The target was the flagellar FliJ protein from Listeria: MDLIDELNGKILQNRYQLEEMETKERAFLRSEQEVYMLLQDKDNLYYEMQETFSSGSHSPTLQNQQLELQRIQNQLMEEMDTEKYRIRKERIQLEKQEDDLLLERKLAWEKVENK

The starting antibody Fv, with its heavy chain (HC) and light chain (LC) each numbered sequentially, was: VH: QVQLVQSGAEVKKPGSSVKVSCKASGGTFSSYAISWVRQAPGQGLEYLGEVSLRSGITNYNKKFKGRVTITADKSTSTAYMELSSLRSEDTAVYYCARGSIDDNDNDITLAYWGQGTMVTVSS VL: DVVMTQSPLSLPVTLGQPASISCRSSQSLVTSNGNTYLNWFQQRPGQSPRRLIYKVSNRDSGVPDRFSGSGSGTDFTLKISRVEAEDVGVYYCMQSKQEPPTFGQGTKLEIK

A model of the two together, with the target as the first chain:
Amino acid sequence: MDLIDELNGKILQNRYQLEEMETKERAFLRSEQEVYMLLQDKDNLYYEMQETFSSGSHSPTLQNQQLELQRIQNQLMEEMDTEKYRIRKERIQLEKQEDDLLLERKLAWEKVENK
Amino acid sequence: QVQLVQSGAEVKKPGSSVKVSCKASGGTFSSYAISWVRQAPGQGLEYLGEVSLRSGITNYNKKFKGRVTITADKSTSTAYMELSSLRSEDTAVYYCARGSIDDNDNDITLAYWGQGTMVTVSS
Amino acid sequence: DVVMTQSPLSLPVTLGQPASISCRSSQSLVTSNGNTYLNWFQQRPGQSPRRLIYKVSNRDSGVPDRFSGSGSGTDFTLKISRVEAEDVGVYYCMQSKQEPPTFGQGTKLEIK
Repeated sequence: MDLIDELNGKILQNRYQLEEMETKERAFLRSEQEVYMLLQDKDNLYYEMQETFSSGSHSPTLQNQQLELQRIQNQLMEEMDTEKYRIRKERIQLEKQEDDLLLERKLAWEKVENK
Repeated sequence: QVQLVQSGAEVKKPGSSVKVSCKASGGTFSSYAISWVRQAPGQGLEYLGEVSLRSGITNYNKKFKGRVTITADKSTSTAYMELSSLRSEDTAVYYCARGSIDDNDNDITLAYWGQGTMVTVSS
Repeated sequence: DVVMTQSPLSLPVTLGQPASISCRSSQSLVTSNGNTYLNWFQQRPGQSPRRLIYKVSNRDSGVPDRFSGSGSGTDFTLKISRVEAEDVGVYYCMQSKQEPPTFGQGTKLEIK
């Protein structure tokens, strides 16, 4: 009984932590989608600017700005992928912890039933 | 014992969509992801994405983002992969795969594989 | 994406002799927790892939001990101490450190 009550407490705490991590992961994925939408809008803007100024004296400056933005964009996307993977790994660790606790409780109940 | 059973082969026309199912059975835990990997004839393996059967949270290979949709039905332990705007290059065997309890600190371990679903895209 | 490069791509081996397959990653596969996320798979003719080894050197249950994995950082090796007829197939390495997970091109093992 004391062991089963202790395990029930650990399971509840683990579920709370898991719900918090799932919320964090979903929020990150929404932010990632917003970033991708902004990058699409940026690409459309530069396409429109190149159509408008293609023969003007500002065209090489636009090309240089576009190259620098692409470098920054690539770095941002790599950092976002790394953080997404880290968050996902933390969620999977908490899922494993829940499975381990649930198995431990099952085995504890089986000992009670055999007595 | 973990088992992954996929839906049957499909023949599709270019521009259409295909939806492949993967039903997981066996094992005592429902909290790990179902991943999707494809293999074109005579070619190597390519990861498409995954979904958690527990949370429904998905993760996609950015190469396929916008064309692939992966979903889960927790009540039936079934994952689905839908690929839209099909091209002949999408002709491949599509596998689902799942991690093992023994290696569960790694969310993309692909320990157990389904039998594969051949999707043929031809006019 | 992390690029995984295998060599050789074709490996004819005499039955009973050792075989060695190399895999190189374009970046280190070691994470901050000290784990190295390099996996090996076997695909026999006409079958689904089967995982042999995870985290460099850990054999899955039911995998014969003639299979061993080693390596560190960016360079990894799968060894078969004595090749048997049932070992015919294609072997893939896969990294699972960074999204998306990526596979090597495959090494086709054949009996001479």

Every structure and outcome here reflects a computed picture of the interface, and none was measured in a lab.

## Candidate 1

We began with HC serine 52 to lysine, serine 55 to glycine and threonine 58 to tyrosine, plus LC tyrosine 37 to phenylalanine. Predicted binding was weaker, so the start remained the running best. HC Ser55 had rested against target Glu22 and made a backbone hydrogen bond with target Arg26, while LC Tyr37 lay against target Lys89. The edited antibody could not be placed reliably, leaving the cause open.

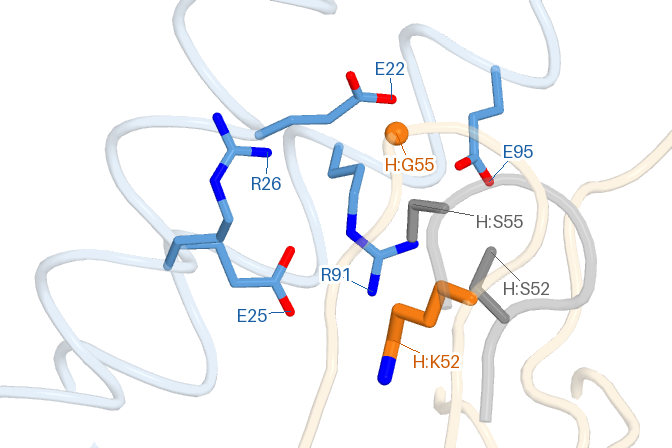
HC serine 55 to glycine and serine 52 to lysine, with old side chains gray, new ones orange, and target Glu22, Arg26, Arg91 and Glu95 blue. Dashes in these pictures mark polar contacts in a single prediction; a bond that most other predictions lack is treated as absent in the text.

## Candidate 2

Next came a single edit, HC isoleucine 101 to tyrosine in CDR-H3. The modelled interaction got far stronger. The isoleucine had made no lasting contact, whereas the tyrosine settled against target Ile92 and Lys96, probably because its broad ring could reach their hydrocarbon portions. Elsewhere, LC Gln98 picked up target Asp81 and Thr82, while HC Ile108 left target Arg88. This became the running best.

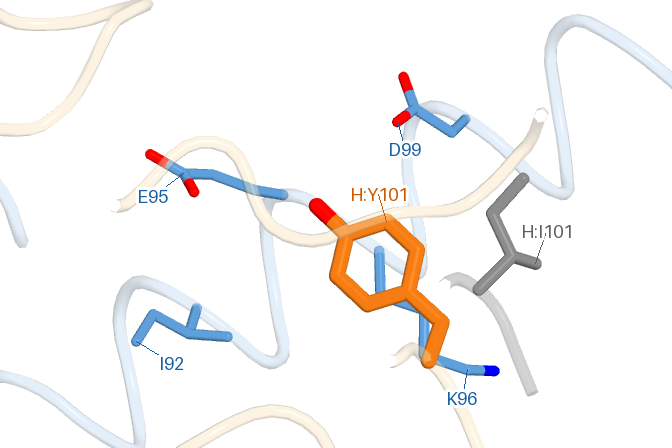
HC isoleucine 101 to tyrosine, with target Ile92 and Lys96.

## Candidate 3

This candidate combined HC serine 35 to lysine, asparagine 59 to tryptophan, tyrosine 101 to glutamine and aspartate 107 to leucine. Predicted binding was much weaker. HC Tyr101 and Asp107 had both leaned on target Ile92. Now the antibody sat differently, with HC Leu107 against target Asn8, Ile11 and Leu12, and HC Trp59 against target Trp109. Those new contacts apparently could not replace the original site.

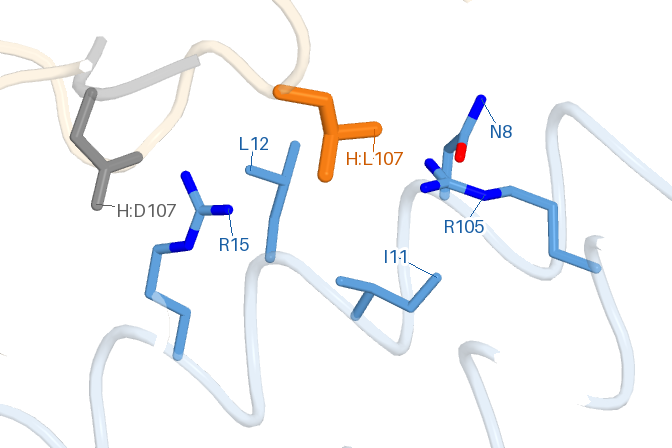
HC aspartate 107 to leucine, with the old binder overlaid on the new pose near target Asn8, Ile11 and Leu12.

## Candidate 4

Here the edits were HC tyrosine 32 to isoleucine, isoleucine 57 to valine, asparagine 104 to arginine and aspartate 107 to isoleucine. They left the modelled interaction far weaker. In the running best, HC Tyr32 met target Glu95 and Asp99, and HC Ile57 covered target Glu22, Glu25 and Arg26. No dependable arrangement emerged afterward, and no edit could be singled out.

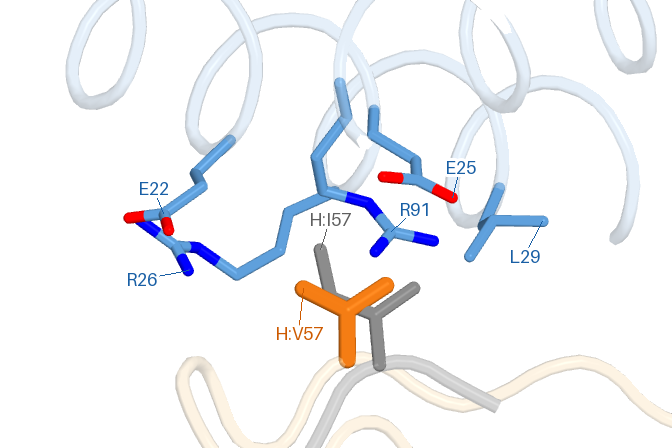
HC isoleucine 57 to valine, with target Glu22, Glu25 and Arg26.

## Candidate 5

What about HC tyrosine 32 to asparagine on its own? Predicted binding was far weaker. This CDR-H1 tyrosine had lain across target Glu95 and Asp99, hydrogen bonding to the latter. Asparagine can also donate a hydrogen bond, but probably lacked the ring's reach and surface. With the new complex too uncertain to read, that remained an inference.

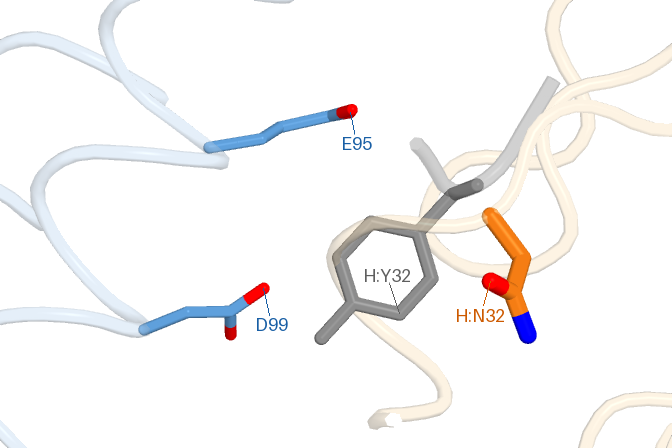
HC tyrosine 32 to asparagine, beside target Glu95 and Asp99.

## Candidate 6

Pairing HC phenylalanine 29 to tyrosine with HC aspartate 107 to threonine made the modelled interaction much weaker. HC Tyr29 kept target Asp99 but lost Leu103, and HC Thr107 gave up target Ile92 and only grazed Tyr85. Notice that the unedited HC Tyr32 also lost its hold on target Glu95 and Asp99, so some of the cost may have been indirect.

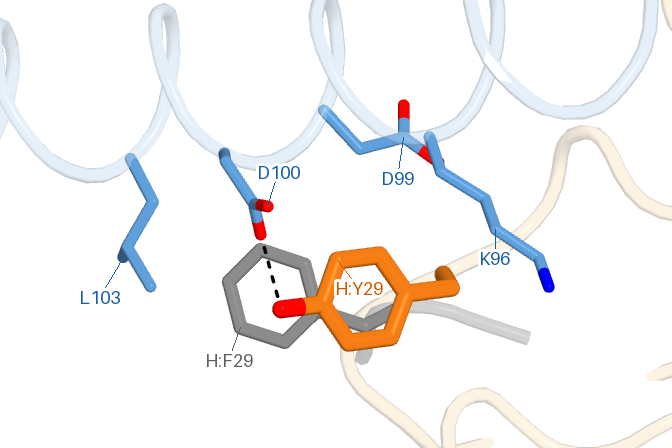
HC phenylalanine 29 to tyrosine, with target Asp99 and Leu103.

## Candidate 7

With HC isoleucine 57 to threonine and LC asparagine 58 to lysine, predicted binding was far weaker. LC position 58 had no stable contact either way, which pointed toward the CDR-H2 edit. HC Thr57 met target Arg91 instead of Glu22, Glu25 and Arg26, and HC Ser55 lost its backbone hydrogen bond. The smaller, more polar threonine may have covered the carbon stems of those charged residues poorly.

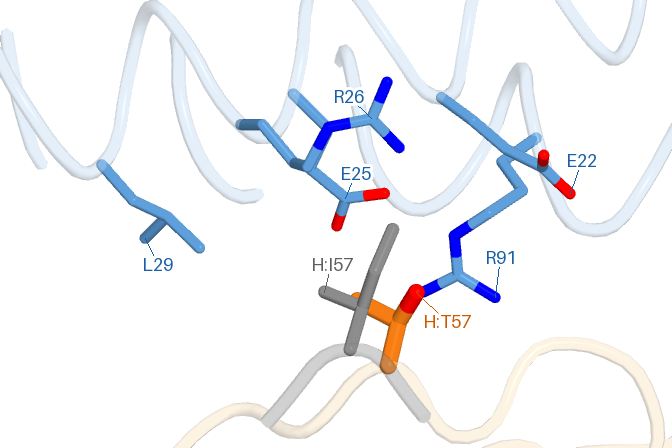
HC isoleucine 57 to threonine, among target Glu22, Glu25, Arg26 and Arg91.

## Candidate 8

Then came HC serine 35 to methionine, isoleucine 57 to phenylalanine and aspartate 107 to glycine, with LC proline 101 to aspartate. The modelled interaction got much weaker. LC Asp101 gained a salt bridge to target Arg88, but HC Phe57 lost target Glu22 and HC Gly107 lost target Ile92. The backbone bond between HC Ser55 and target Arg26 went too. Together, the losses seemed to outweigh the added charge pairing.

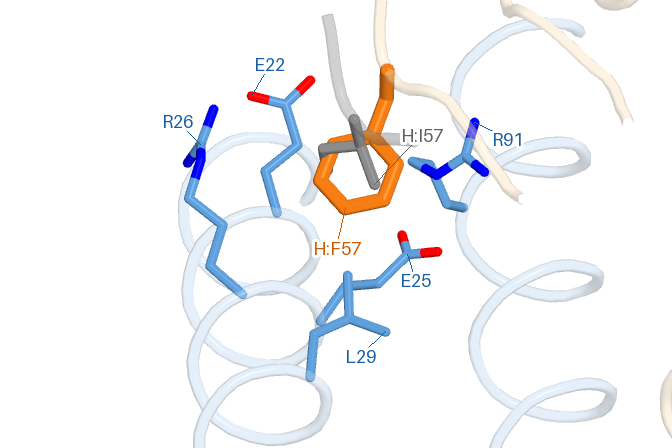
HC isoleucine 57 to phenylalanine, with target Glu22, Glu25, Arg26 and Arg91.

## Candidate 9

HC alanine 33 to aspartate arrived together with LC proline 101 to leucine. Predicted binding was stronger, and both edits entered the running best. Where the CDR-H1 alanine had merely brushed target Arg88, the aspartate formed salt bridges with target Arg88 and Arg91, despite the like charge of target Glu95 nearby. LC Leu101 sat against target Tyr85, as the proline had. The bridges were a plausible explanation, although neither edit was tested alone.

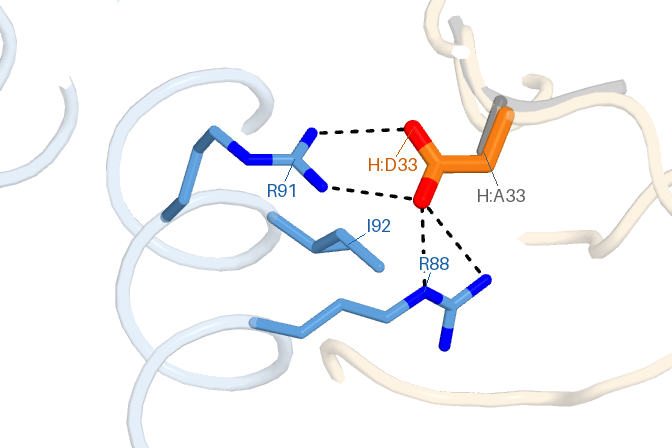
HC alanine 33 to aspartate, with target Arg88, Arg91 and Ile92.

## Candidate 10

The next pair was HC arginine 54 to tyrosine and HC tyrosine 101 to alanine. The result was a far weaker modelled interaction. HC Tyr54 reached target Leu18 but traded the salt bridge to target Glu98 for a hydrogen bond. HC Ala101, presumably too short, lost target Ile92 and Lys96. That fitted candidate 2, though either edit could have contributed.

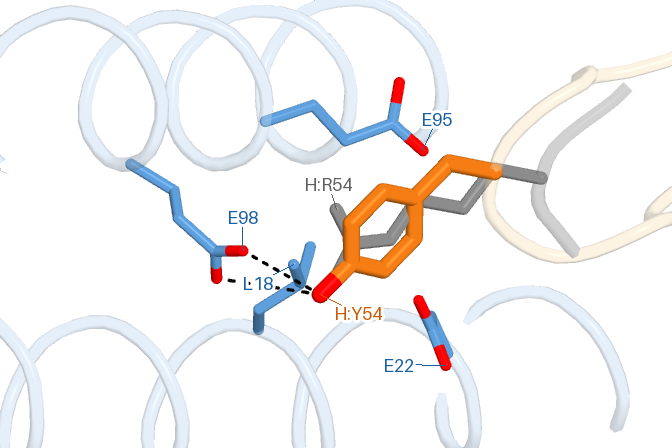
HC arginine 54 to tyrosine, near target Leu18, Glu95 and Glu98.

## Candidate 11

This candidate carried HC phenylalanine 29 to methionine, serine 35 to glycine and aspartate 107 to glutamate, plus LC tyrosine 37 to threonine. The modelled interaction got stronger, making this the running best.

HC Asp107 had simply rested against target Lys89. Glutamate, one carbon longer, made a salt bridge and a backbone hydrogen bond there and also touched target Ile92. Nearby, HC Asp105 gained a bridge to target Lys96. The other edited residues made no persistent contact, LC Thr37 having let go of target Lys89. The extra reach may have helped, but the gain belonged to the whole set.

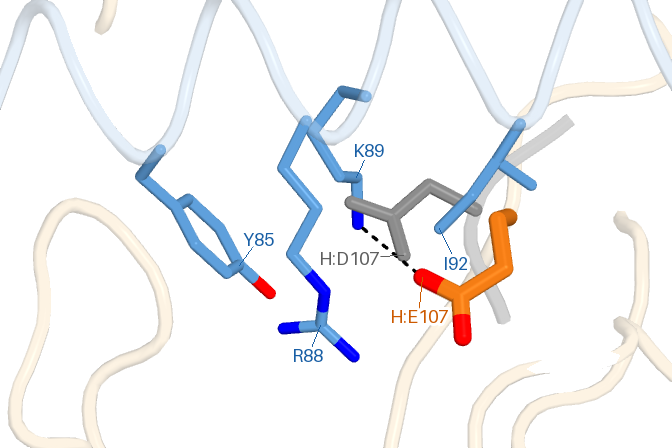
HC aspartate 107 to glutamate, with target Lys89 and Ile92.

## Candidate 12

HC arginine 54 to histidine was joined by LC glutamine 98 to tyrosine, glutamate 99 to phenylalanine and leucine 101 to tyrosine. Predicted binding came out much weaker. The antibody shifted, target Arg88 lost its salt bridges to LC Glu99 and HC Asp33, and target Glu98 lost its bridge to HC position 54. Crowding CDR-L3 with aromatic rings may have disrupted a region that relied on complementary charge.

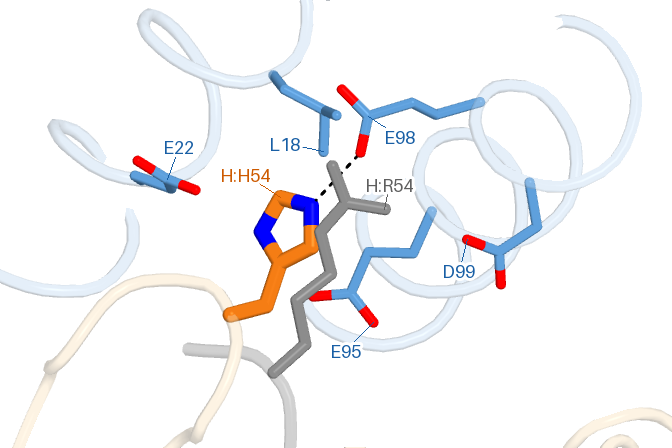
HC arginine 54 to histidine, with target Glu22, Glu95 and Glu98.

## Candidate 13

After HC tyrosine 32 to proline, arginine 54 to tyrosine and glutamate 107 to aspartate, along with LC glutamate 99 to aspartate, the modelled interaction was far weaker. The edits removed the ring beside target Asp99 and the charge facing target Glu98, and shortened the acids that had reached target Arg88 and Lys89. There was no trustworthy placement to show which mattered most.

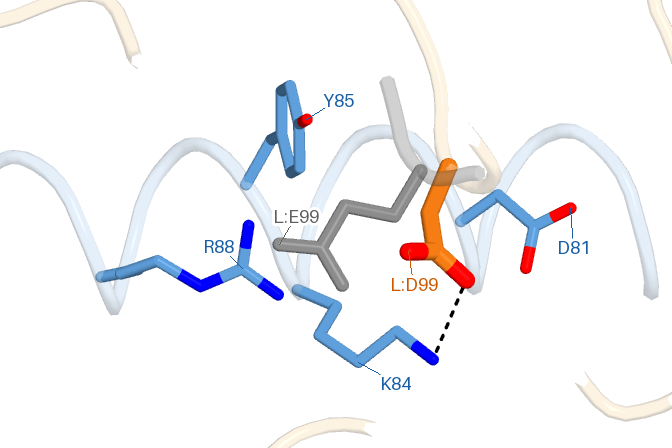
LC glutamate 99 to aspartate, beside target Tyr85 and Arg88.

## Candidate 14

Here we had HC tyrosine 32 to isoleucine, aspartate 33 to serine and aspartate 105 to asparagine, plus LC serine 32 to threonine. Predicted binding was much weaker. HC Ile32 lost target Glu95 and Asp99, and neutralizing the aspartates removed their bridges to target Arg88, Arg91 and Lys96. New hydrogen bonds, from HC Asn105 to target Asp100 and from HC Ser30 and Ser31 to target Asp99, apparently could not compensate.

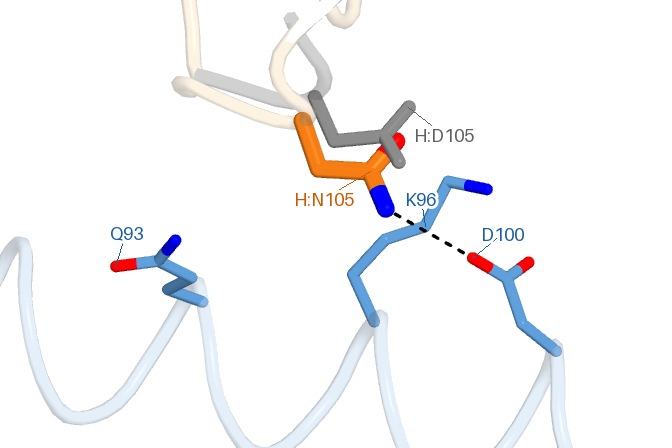
HC aspartate 105 to asparagine, with target Lys96 and Asp100.

## Candidate 15

Together, HC isoleucine 57 to histidine and HC glutamate 107 to aspartate gave a far weaker modelled interaction. HC Asp107 kept the salt bridge to target Lys89 but lost the backbone hydrogen bond. HC His57 only skimmed target Glu25, the antibody moved, and HC Ser55 again lost its bond to target Arg26. This echoed candidates 7 and 8, suggesting that isoleucine helped seat CDR-H2.

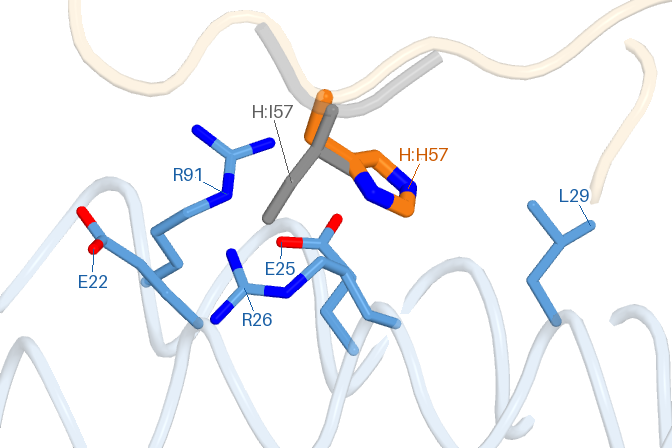
HC isoleucine 57 to histidine, near target Glu22, Glu25 and Arg26.

## Candidate 16

This set comprised HC serine 52 to phenylalanine, asparagine 59 to aspartate and aspartate 105 to glutamate, with LC serine 32 to arginine. Predicted binding was far weaker. HC Asp59 bridged to target Lys84 and Arg88 but sat near the negative target Glu32. The antibody shifted, HC Glu105 lost target Lys96, and HC Asp33 lost target Arg88, perhaps displaced by the bulky HC Phe52 now lying against that arginine.

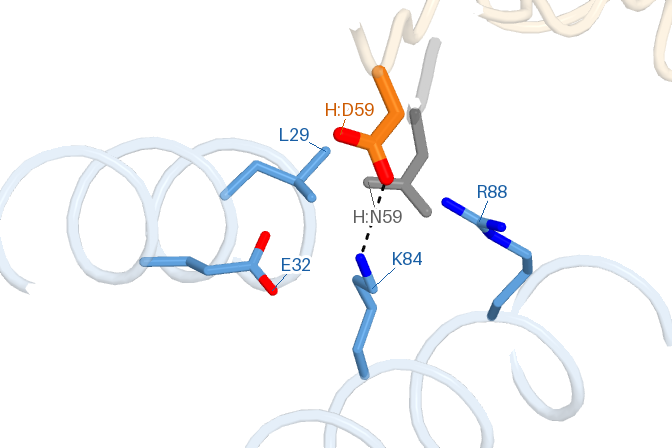
HC asparagine 59 to aspartate, with target Glu32, Lys84 and Arg88.

## What the predictions favored

The best design overall was candidate 11, with far stronger predicted binding than the start. It carried HC Met29, Asp33, Gly35, Tyr101 and Glu107, with LC Thr37 and Leu101: VH: QVQLVQSGAEVKKPGSSVKVSCKASGGTMSSYDIGWVRQAPGQGLEYLGEVSLRSGITNYNKKFKGRVTITADKSTSTAYMELSSLRSEDTAVYYCARGSYDDNDNEITLAYWGQGTMVTVSS VL: DVVMTQSPLSLPVTLGQPASISCRSSQSLVTSNGNTTLNWFQQRPGQSPRRLIYKVSNRDSGVPDRFSGSGSGTDFTLKISRVEAEDVGVYYCMQSKQEPLTFGQGTKLEIK

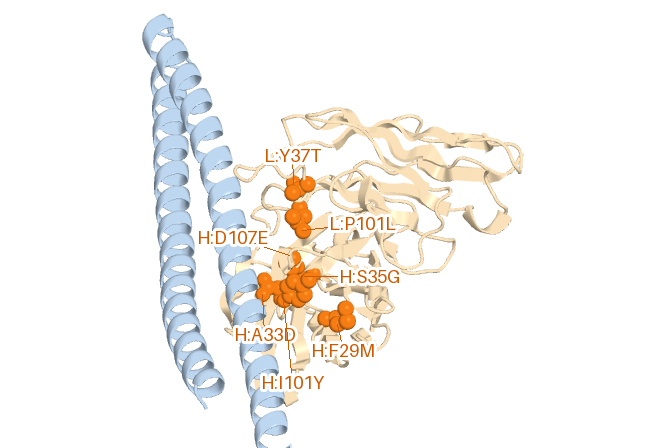
The whole final complex, with the target pale blue, the binder pale orange and side chains that differ from the start as orange spheres.

So what did this helical surface want? First, the predictions favored well-placed opposite charges. Target Arg88 was met by HC Asp33, HC Glu50 and LC Glu99, target Lys89 by HC Glu107, and target Lys96 by HC Asp105. In the other direction, HC Arg54 and Lys62 paired with target Glu98 and Asp81, respectively.

Second, they favored tyrosines at HC 101, against target Ile92 and Lys96, and at HC 32, against target Glu95 and Asp99. Only these preferences were isolated by single edits. Grouped edits also supported a branched, nonpolar isoleucine at HC 57, while CDR-L3 covered target Tyr85 and offered hydrogen bonds through LC Gln98.

The predictions disfavored shrinking those tyrosines, along with combinations that replaced HC Ile57, neutralized the bridging acids, or put aromatic bulk at HC 52 or in CDR-L3. Even a new salt bridge was a poor trade when established contacts were lost with it.